# Antibody Fv replacements against the exodeoxyribonuclease 7 small subunit

Target, the exodeoxyribonuclease 7 small subunit from Alphaproteobacteria: MTKKNDKLEIPSDIQKLSFEEGLLELEKIITQLEDGRVTLDESIDIYTRGSQLRVHCESKLKSAKEKIEKIIPLEDGSIESESVEID

Starting antibody Fv, numbered sequentially along each chain: VH: EVQLVQSGGDLVQPGGSLRLSCAVSGFTGRFHDDTWVRQAPGRGLEWVSLIYAGGIIHYADSVKGRFTISRDNSKNTLYLQMNSLRVEDTAVYYCARSYHPTYTGDLREYWGQGTLVTVSS VL: DIQMTQSPSALSASVGDRVTITCQASQDVEKFVNWYQQKPGKAPKLLIYDSKNLYTGVPSRFSGGGSGTDFTFTISSLQPEDIATYYCHQDEDYPQTFGQGTKVELK

This is the structural model for those sequences.
């Protein structure tokens, strides 16, 4: 069994979610865990789903930050690039 | 065995209303999406609406404002409320449930057998 | 809206033939294309999801591939029970959309 990346894979239903949709799904998960009627097995499934959603949302944020940082140095070059451009 | 049992199809006049039901039995998954797909006689498949596990909802433009998808988890039943029906809404309506088991990622998808809605004056 | 254009719209083939159906998306849909089989009077049946993954219980003669905008569906050796209409479907963006279908007939 090749395990190295299997537990890190995000299911495709989660992969399709936007950041905002992922946050809404995560809020639903939190509500389910706060319900005192879930079994241990249900809690494990809910927690696993929440972790997958969190990783997905973090990945979306990271990608957005990288795009902003690439754009901001180009757009800020007229203002701040004089202090950081030259080696 | 997972079964999706559909009901509520009928003949209605333009401007009328109808509620379709899709009762799910034998399903033990937790994080599932539920979908309505329709097929006009002799035509291809058309996606109608979806409700995600967390409750996010999407509609096809042709049904927005007229159709409402909903779900009653206590009855394990999916609904489609159809208002202001038009002749072009005539179709077989299918419900479907999709779900990924928590650790495997393998998709499981289940379909109802369809119910006919006829909108005719 | 993302348009899914299937080709061909119909084909005739003999038992044992290799059948290929293509689907072109009007926008990048990554890997999120699914393939369905439908026989008259029956609900659609999922064969391939996320471009290349074989749905459980589906025979290995069915396969899919592609990413982005160009996708293929292949039956390596057509069997009589494969006579049906086949649809591609994208669920990357909303509204979800299907191709117009490809009717596969026995020659």
């Amino acid at each position: 069994m090749t395990k190295k990346n299997d537990k890190l894979e995000i299911p495709s239903d989660i992969q399709k979610l936007s950041f905002e949709e992922g946050l809404l799904e995560l809020e639903k998960i939190i509500t389910q865990l706060e319900d005192g009627r879930v079994t241990l097995d249900e809690s494990i499934d809910i927690y696993t789903r929440g972790s997958q959603l969190r990783v997905h949302c973090e990945s979306k944020l990271k990608s957005a930050k990288e795009k902003i940082e690439k754009i901001i140095p180009l757009e800020d070059g007229s203002i701040e690039s004089e202090s950081v451009e030259i080696d | 065995e997972v079964q999706l049992v559909q009901s509520g199809g009928d003949l209605v006049q333009p401007g009328g209303s109808l509620r379709l039901s899709c009762a799910v039995s034998g399903f033990t998954g937790r994080f599932h999406d539920d979908t309505w797909v329709r097929q006009a006689p002799g035509r291809g498949l058309e996606w109608v609406s979806l409700i995600y596990a967390g409750g996010i909802i999407h509609y096809a433009d042709s049904v927005k404002g007229r159709f409402t998808i909903s779900r009653d988890n206590s009855k394990n039943t999916l609904y489609l409320q159809m208002n202001s029906l038009r002749v072009e809404d005539t179709a077989v309506y299918y419900c479907a449930r999709s779900y990924h088991p928590t650790y495997t990622g393998d998709l499981r998808e289940y379909w109802g057998q369809g119910t006919l809605v006829t909108v005719s004056s | 809206d993302i348009q899914m254009t299937q080709s061909p719209s119909a084909l005739s083939a003999s038992v044992g033939d290799r059948v290929t159906i293509t689907c072109q998306a009007s926008q990048d849909v990554e890997k999120f294309v699914n393939w369905y089989q439908q026989k008259p009077g029956k609900a659609p049946k999922l064969l391939i999801y996320d471009s290349k993954n074989l749905y459980t219980g589906v025979p290995s003669r069915f396969s899919g591939g592609g990413s982005g905008t160009d996708f293929t569906f292949t039956i390596s050796s057509l069997q009589p029970e494969d006579i049906a209409t086949y649809y591609c479907h994208q669920d990357e963006d909303y509204p979800q959309t299907f191709g117009q279908g490809t009717k596969v007939e026995l020659k």

All structures and binding effects here are model predictions, and experiments might show otherwise.

## Trial 1: heavy-chain G54R

Heavy-chain G54R ranks worse than the starting design, which remains the working design. The glycine, in CDR-H2, makes a backbone hydrogen bond to target E25. Arginine might seem a natural partner for that glutamate, but the variant cannot be placed reliably on the target, so contacts offer no explanation.

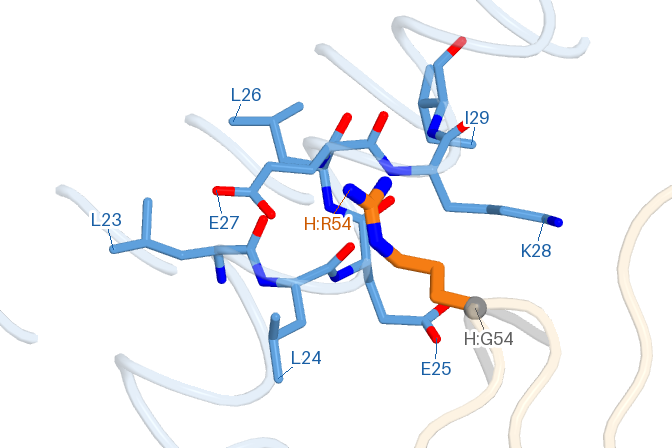
Heavy-chain G54R laid onto the earlier design's pose, with the old side chain gray, the new one orange and target residues L23 through I29 blue. Throughout, dashed lines are the polar contacts of just the one model drawn; a bond that most other predictions lack is treated as absent in the text.

## Trial 2: heavy-chain G54M

Heavy-chain G54M scores about level with the working design and is not kept. Methionine retains the backbone hydrogen bond to target E25, adds one to K28, and lies against E25, K28 and Q32. There is room for a side chain here, but covering these flexible polar residues may be worth little.

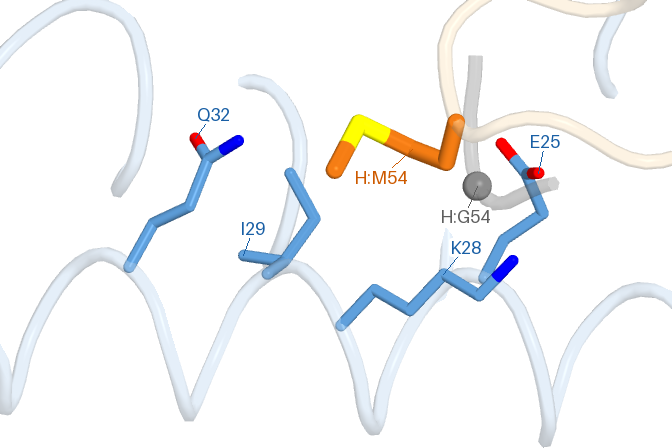
Heavy-chain G54M with target E25, K28, I29 and Q32.

## Trial 3: heavy-chain F31S+T102N, light-chain D50Y+D91Q

Together, heavy-chain F31S+T102N and light-chain D50Y+D91Q score below the working design and are dropped. All four original residues touch the target. Heavy-chain F31 in CDR-H1 rests against target I29, D45, I46 and R49, while heavy-chain T102 in CDR-H3 meets target T48 and Q52. Light-chain D50 in CDR-L2 hydrogen-bonds to target S12, and light-chain D91 in CDR-L3 forms a salt bridge with target K16.

Removing an aromatic ring and two charges plausibly costs several interactions. The variant's placement is uncertain, however, and no single replacement can be blamed.

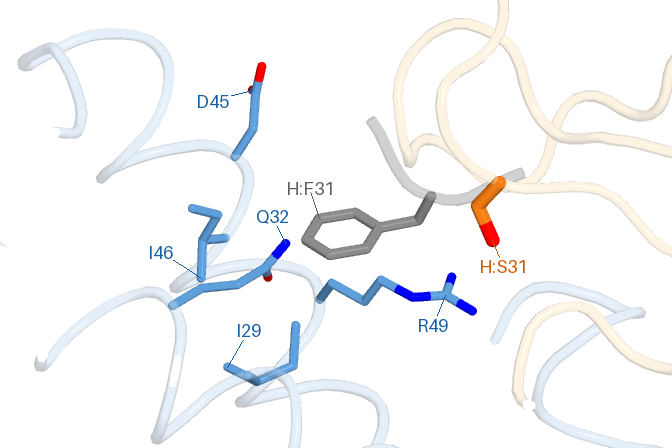
Heavy-chain F31S with target I29, Q32, D45, I46 and R49.

## Trial 4: heavy-chain R30N

With heavy-chain R30N, predicted binding is essentially unchanged, and arginine stays. This CDR-H1 arginine forms salt bridges with target E42 and D45 and leans on E42 and I46. The shorter asparagine touches only target D45, with a hydrogen bond. The salt bridges seem to offer little extra, perhaps because water competes well for such charges.

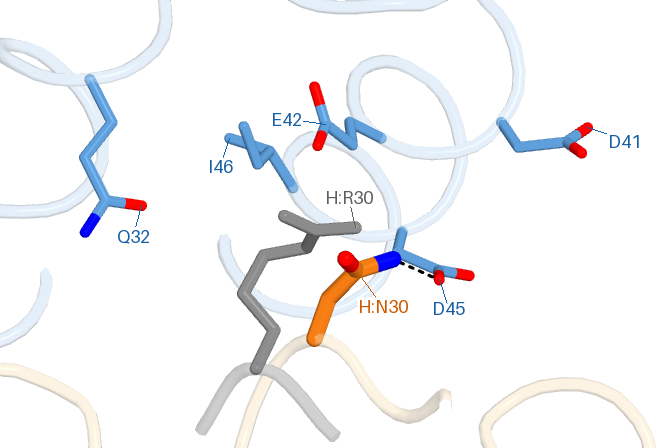
Heavy-chain R30N with target E42, D45 and I46.

## Trial 5: heavy-chain G105L

Heavy-chain G105L ranks better and enters the working design. Glycine at this CDR-H3 position has no stable contact, whereas leucine reaches E9, I10 and P11 in a target loop. Isoleucine and proline offer nonpolar surface, so the gain probably comes from covering a previously unused hydrophobic patch.

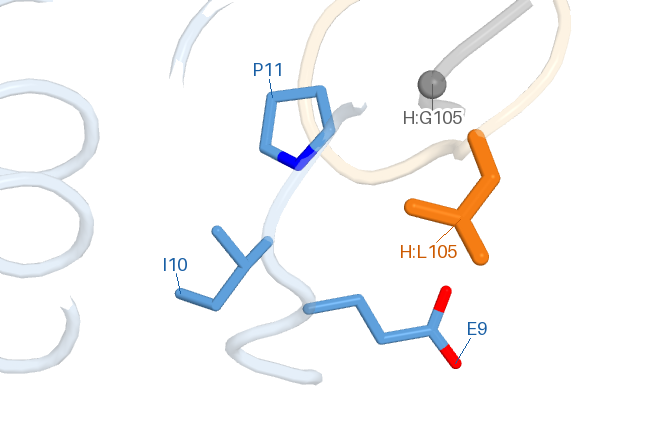
Heavy-chain G105L with target E9, I10 and P11.

## Trial 6: heavy-chain R30N+F31W+Y52W+L105I

The heavy-chain R30N+F31W+Y52W+L105I variant is predicted to bind worse and is set aside. On the heavy chain, N30 trades the salt bridge with target E42 for a hydrogen bond to D45. Heavy-chain W31 keeps target I29 and R49 but loses D45 and I46, and heavy-chain I105 keeps only target E9.

Heavy-chain W52 gains contact with target D13, and light-chain F32 with target S12. Lost packing against target I10, P11 and I46 may outweigh these additions, though the replacements cannot be separated.

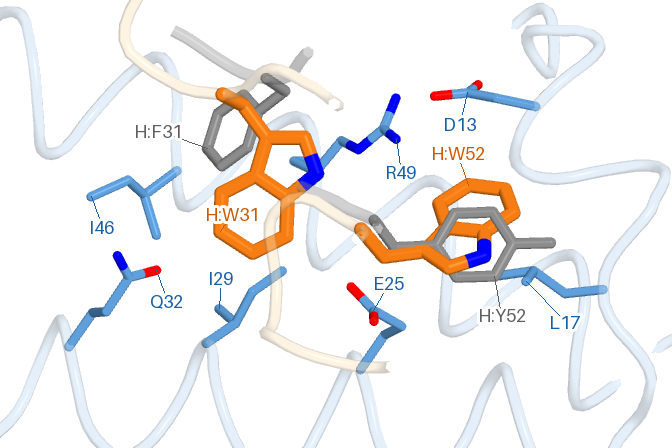
Heavy-chain F31W+Y52W with target D13, L17, E25, I29, I46 and R49.

## Trial 7: heavy-chain Y52W+G54F+T104E, light-chain K31N

Combining heavy-chain Y52W+G54F+T104E with light-chain K31N ranks worse, so the working design stands. Beforehand, heavy-chain Y52 in CDR-H2 sits against target L17 and E25, heavy-chain G54 bonds to that same glutamate, and heavy-chain T104 has no lasting contact. Light-chain K31 in CDR-L1 hydrogen-bonds to target Q15.

No dependable complex emerges for the variant. Two bulky rings might crowd CDR-H2, or added negative charge might disagree with this acidic target.

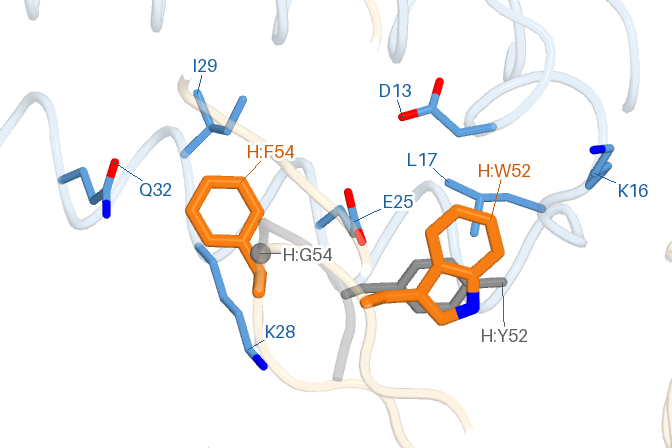
Heavy-chain Y52W+G54F with target D13, L17, E25, K28 and Q32.

## Trial 8: heavy-chain A53P

Heavy-chain A53P scores above the working design and is carried forward. Alanine and proline both merely graze target E25 and R49, so contacts do not explain the gain. Proline restricts the backbone and may hold CDR-H2 in a useful shape.

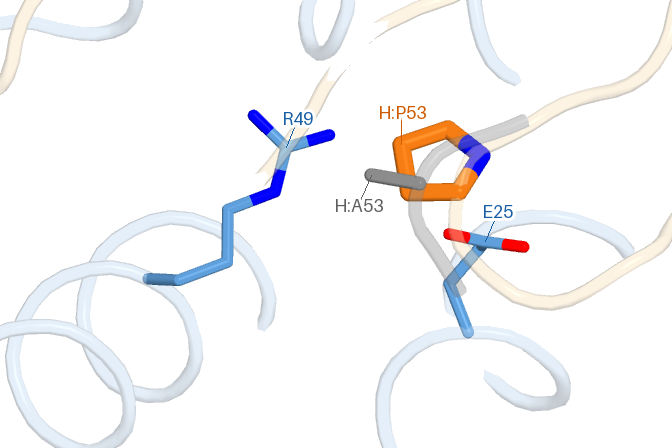
Heavy-chain A53P with target E25 and R49.

## Trial 9: heavy-chain Y52K

Heavy-chain Y52K is predicted to bind better and is kept. Lysine rests against target L17, as tyrosine does. Elsewhere, heavy-chain P53 settles against target E25 and heavy-chain Y103 against target T48, while heavy-chain G54 loses its backbone hydrogen bond. A positive charge may suit the nearby target acids D13, E21 and E25, although the lysine shows no salt bridge here.

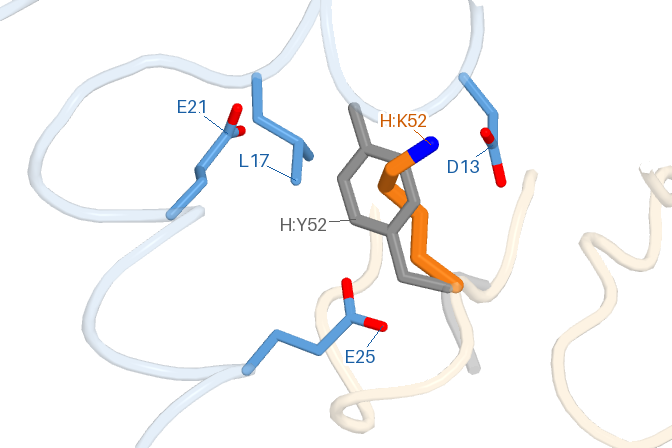
Heavy-chain Y52K with target D13, L17, E21 and E25.

## Trial 10: heavy-chain F31R+D33K, light-chain F32L+D50M

Heavy-chain F31R+D33K with light-chain F32L+D50M scores far below the working design and is discarded. Heavy-chain D33 lies near the like charge of target D13, so reversing it looks attractive. But the set also takes the heavy-chain F31 ring away from target I29 and I46, and the light-chain F32 ring from target K16. It removes light-chain D50, the partner of target S12, as well. Without a trustworthy structure or a separate trial, the charge reversal cannot be judged.

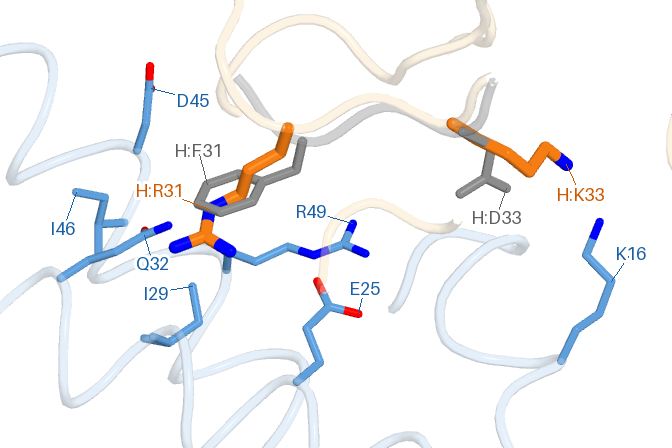
Heavy-chain F31R+D33K laid onto the earlier design's pose, with target K16, E25, I29, I46 and R49.

## Trial 11: heavy-chain F31W+P53W+H100K, light-chain F32T

The variant carrying heavy-chain F31W+P53W+H100K and light-chain F32T ranks far worse and is not adopted. In the working design, heavy-chain H100 in CDR-H3 fits against target P11 and D13 and hydrogen-bonds to S12. That histidine is replaced along with both interface phenylalanines and the helpful proline. The new contacts cannot be modelled with confidence, so a loss of fit at several sites is only a likely reading.

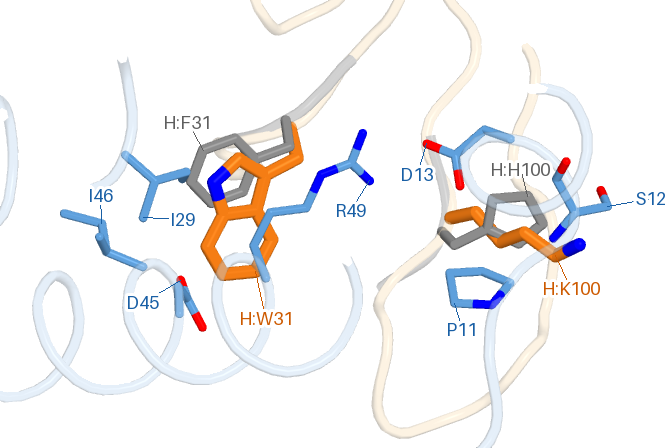
Heavy-chain F31W+H100K laid onto the earlier design's pose, with target P11, S12, D13, I29, I46 and R49.

## Trial 12: heavy-chain K52F

Heavy-chain K52F is predicted to bind far worse, so lysine stays. Phenylalanine still touches target L17, and the backbone hydrogen bond from heavy-chain G54 to target E25 even returns. Direct contacts thus fail to explain the drop. Lysine outranks both tyrosine and phenylalanine, which suggests that charge or flexibility matters more here than aromatic surface.

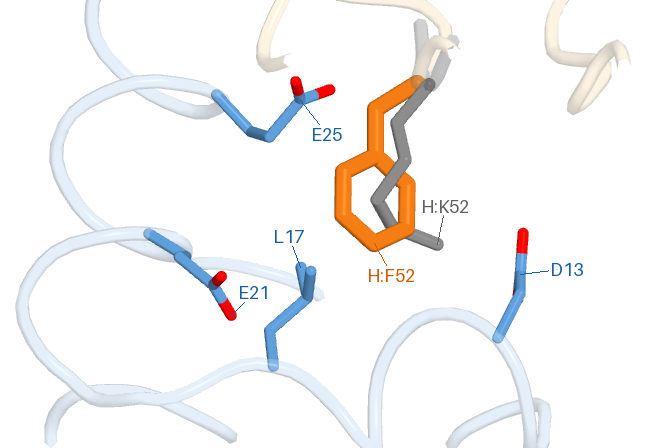
Heavy-chain K52F with target D13, L17, E21 and E25.

## Trial 13: heavy-chain G54T

Heavy-chain G54T leaves the ranking about where it is, and glycine is retained. Threonine presses against target E25 and K28, which glycine now only brushes. Heavy-chain K52 gains a salt bridge with target E21 but leaves L17, and heavy-chain P53 and I56 lose their packing against target E25 and E21, respectively. The gains and losses may cancel.

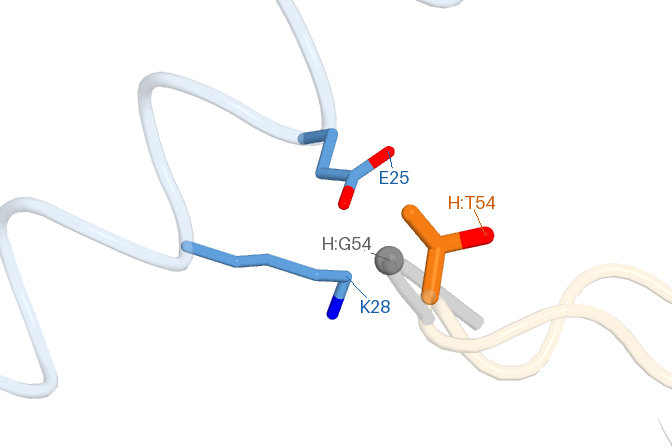
Heavy-chain G54T with target E25 and K28.

## Trial 14: light-chain D91Y

Light-chain D91Y scores below the working design and is dropped. Tyrosine stays against target K16 but cannot make aspartate's salt bridge. New hydrogen bonds, from light-chain Y91 to target S12 and light-chain Y94 to target K16, apparently do not compensate. The cost could come from the ring's bulk or from losing a short polar partner for the lysine.

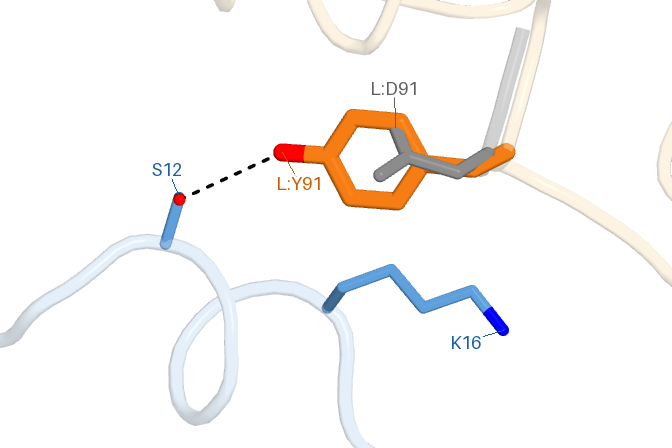
Light-chain D91Y with target S12 and K16.

## Trial 15: light-chain D50T

With light-chain D50T the design ranks worse, so aspartate remains. Its hydrogen bond to target S12 gives way to a glancing contact. Heavy-chain H100 picks up contacts with target S12 and heavy-chain T102 with target D45, while heavy-chain Y103 loses its packing against target T48. A carboxylate is probably a better partner for the serine than threonine's shorter, neutral side chain.

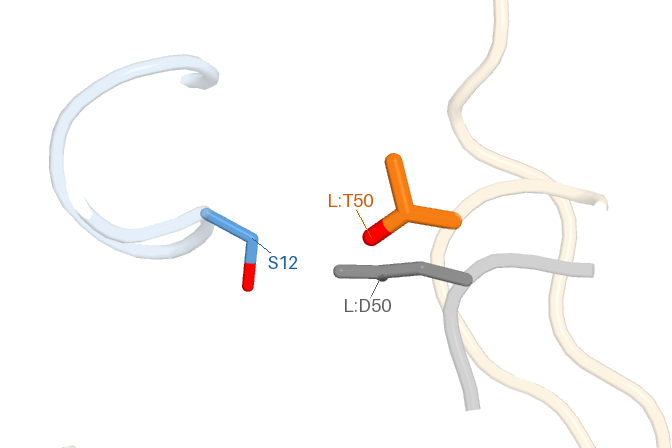
Light-chain D50T with target S12.

## Trial 16: heavy-chain G29K+P101D, light-chain E92L+Y94N

Heavy-chain G29K+P101D with light-chain E92L+Y94N scores above the working design, and all four replacements are kept. Neither heavy-chain position has a stable target contact before or after. In CDR-L3, light-chain L92 lies against target K16, where glutamate has no lasting contact, and light-chain N94 gives up tyrosine's faint touch on target E21.

Elsewhere, heavy-chain R30 gains a hydrogen bond to target Q32 and loses packing against E42. Heavy-chain T102 swaps a hydrogen bond to target D45 for a backbone one to Q52, and light-chain F32 gains target Q15. Leucine covering the lysine's hydrocarbon stem is a plausible contributor, but no variant isolates it.

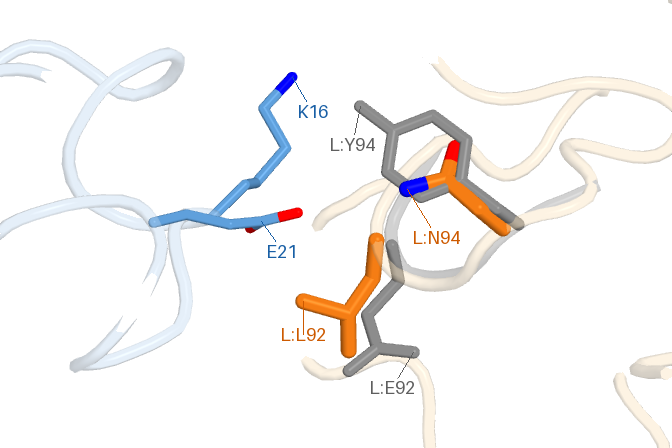
Light-chain E92L+Y94N with target K16 and E21.

## Trial 17: light-chain D91S

Light-chain D91S is predicted to bind about as well as the working design and is not carried forward. A hydrogen bond to target K16 replaces the salt bridge and packing. Set beside the tyrosine result, this suggests that small size and polarity matter more than charge, though the working designs in the two trials differ.

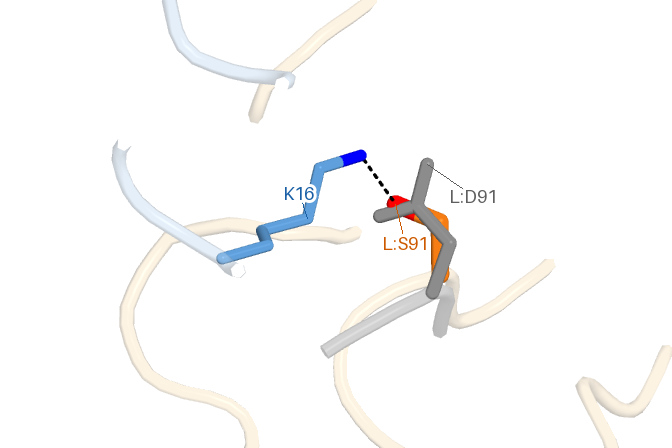
Light-chain D91S with target K16.

## Trial 18: heavy-chain Y103N

Heavy-chain Y103N ranks about the same, and tyrosine stays. Asparagine has no stable contact, so the hydrogen bond to target D45 disappears, as does the backbone bond from heavy-chain T102 to target Q52. These polar contacts appear to contribute little overall.

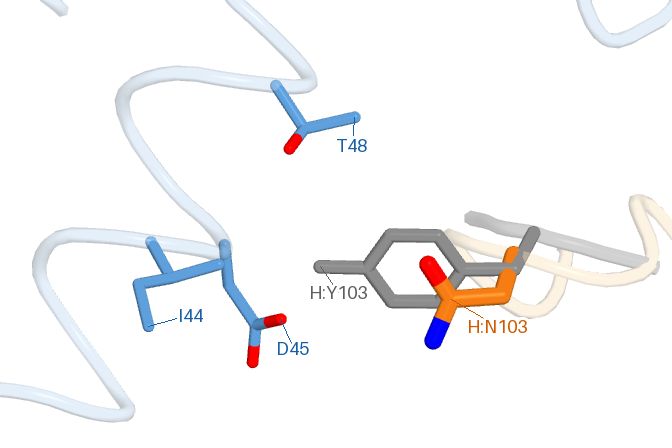
Heavy-chain Y103N with target I44, D45 and T48.

## The final design

The best design comes from trial 16 and carries heavy-chain G29K+Y52K+A53P+P101D+G105L and light-chain E92L+Y94N. It ranks far better than the start, and its interface is predicted with confidence.

Final sequence: VH: EVQLVQSGGDLVQPGGSLRLSCAVSGFTKRFHDDTWVRQAPGRGLEWVSLIKPGGIIHYADSVKGRFTISRDNSKNTLYLQMNSLRVEDTAVYYCARSYHDTYTLDLREYWGQGTLVTVSS VL: DIQMTQSPSALSASVGDRVTITCQASQDVEKFVNWYQQKPGKAPKLLIYDSKNLYTGVPSRFSGGGSGTDFTFTISSLQPEDIATYYCHQDLDNPQTFGQGTKVELK

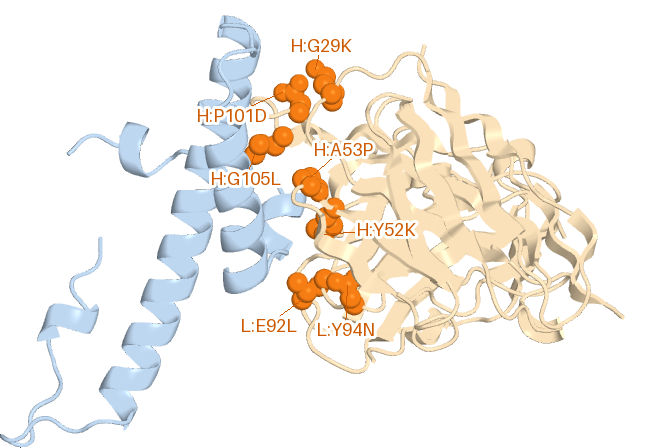
The whole final complex, with the target pale blue, the binder pale orange and side chains that differ from the start as orange spheres.

## What this target wants from a binder

The predictions most clearly favor three heavy-chain features: leucine at 105 against target I10 and P11, lysine at 52 beside target L17 and its acidic neighbors, and proline at 53. On the light chain they favor aspartate at 50 for target S12 and a small polar residue at 91 for target K16.

Support is weaker for phenylalanine at heavy-chain 31, histidine at heavy-chain 100, phenylalanine at light-chain 32 and leucine at light-chain 92. All sit in the interface, but they change only in groups. Heavy-chain 30 and 103 tolerate asparagine, and heavy-chain 54 accepts methionine or threonine without benefit.

The predictions disfavor aromatic rings at heavy-chain 52, arginine at heavy-chain 54, tyrosine at light-chain 91, threonine at light-chain 50, and replacing several established contact residues at once.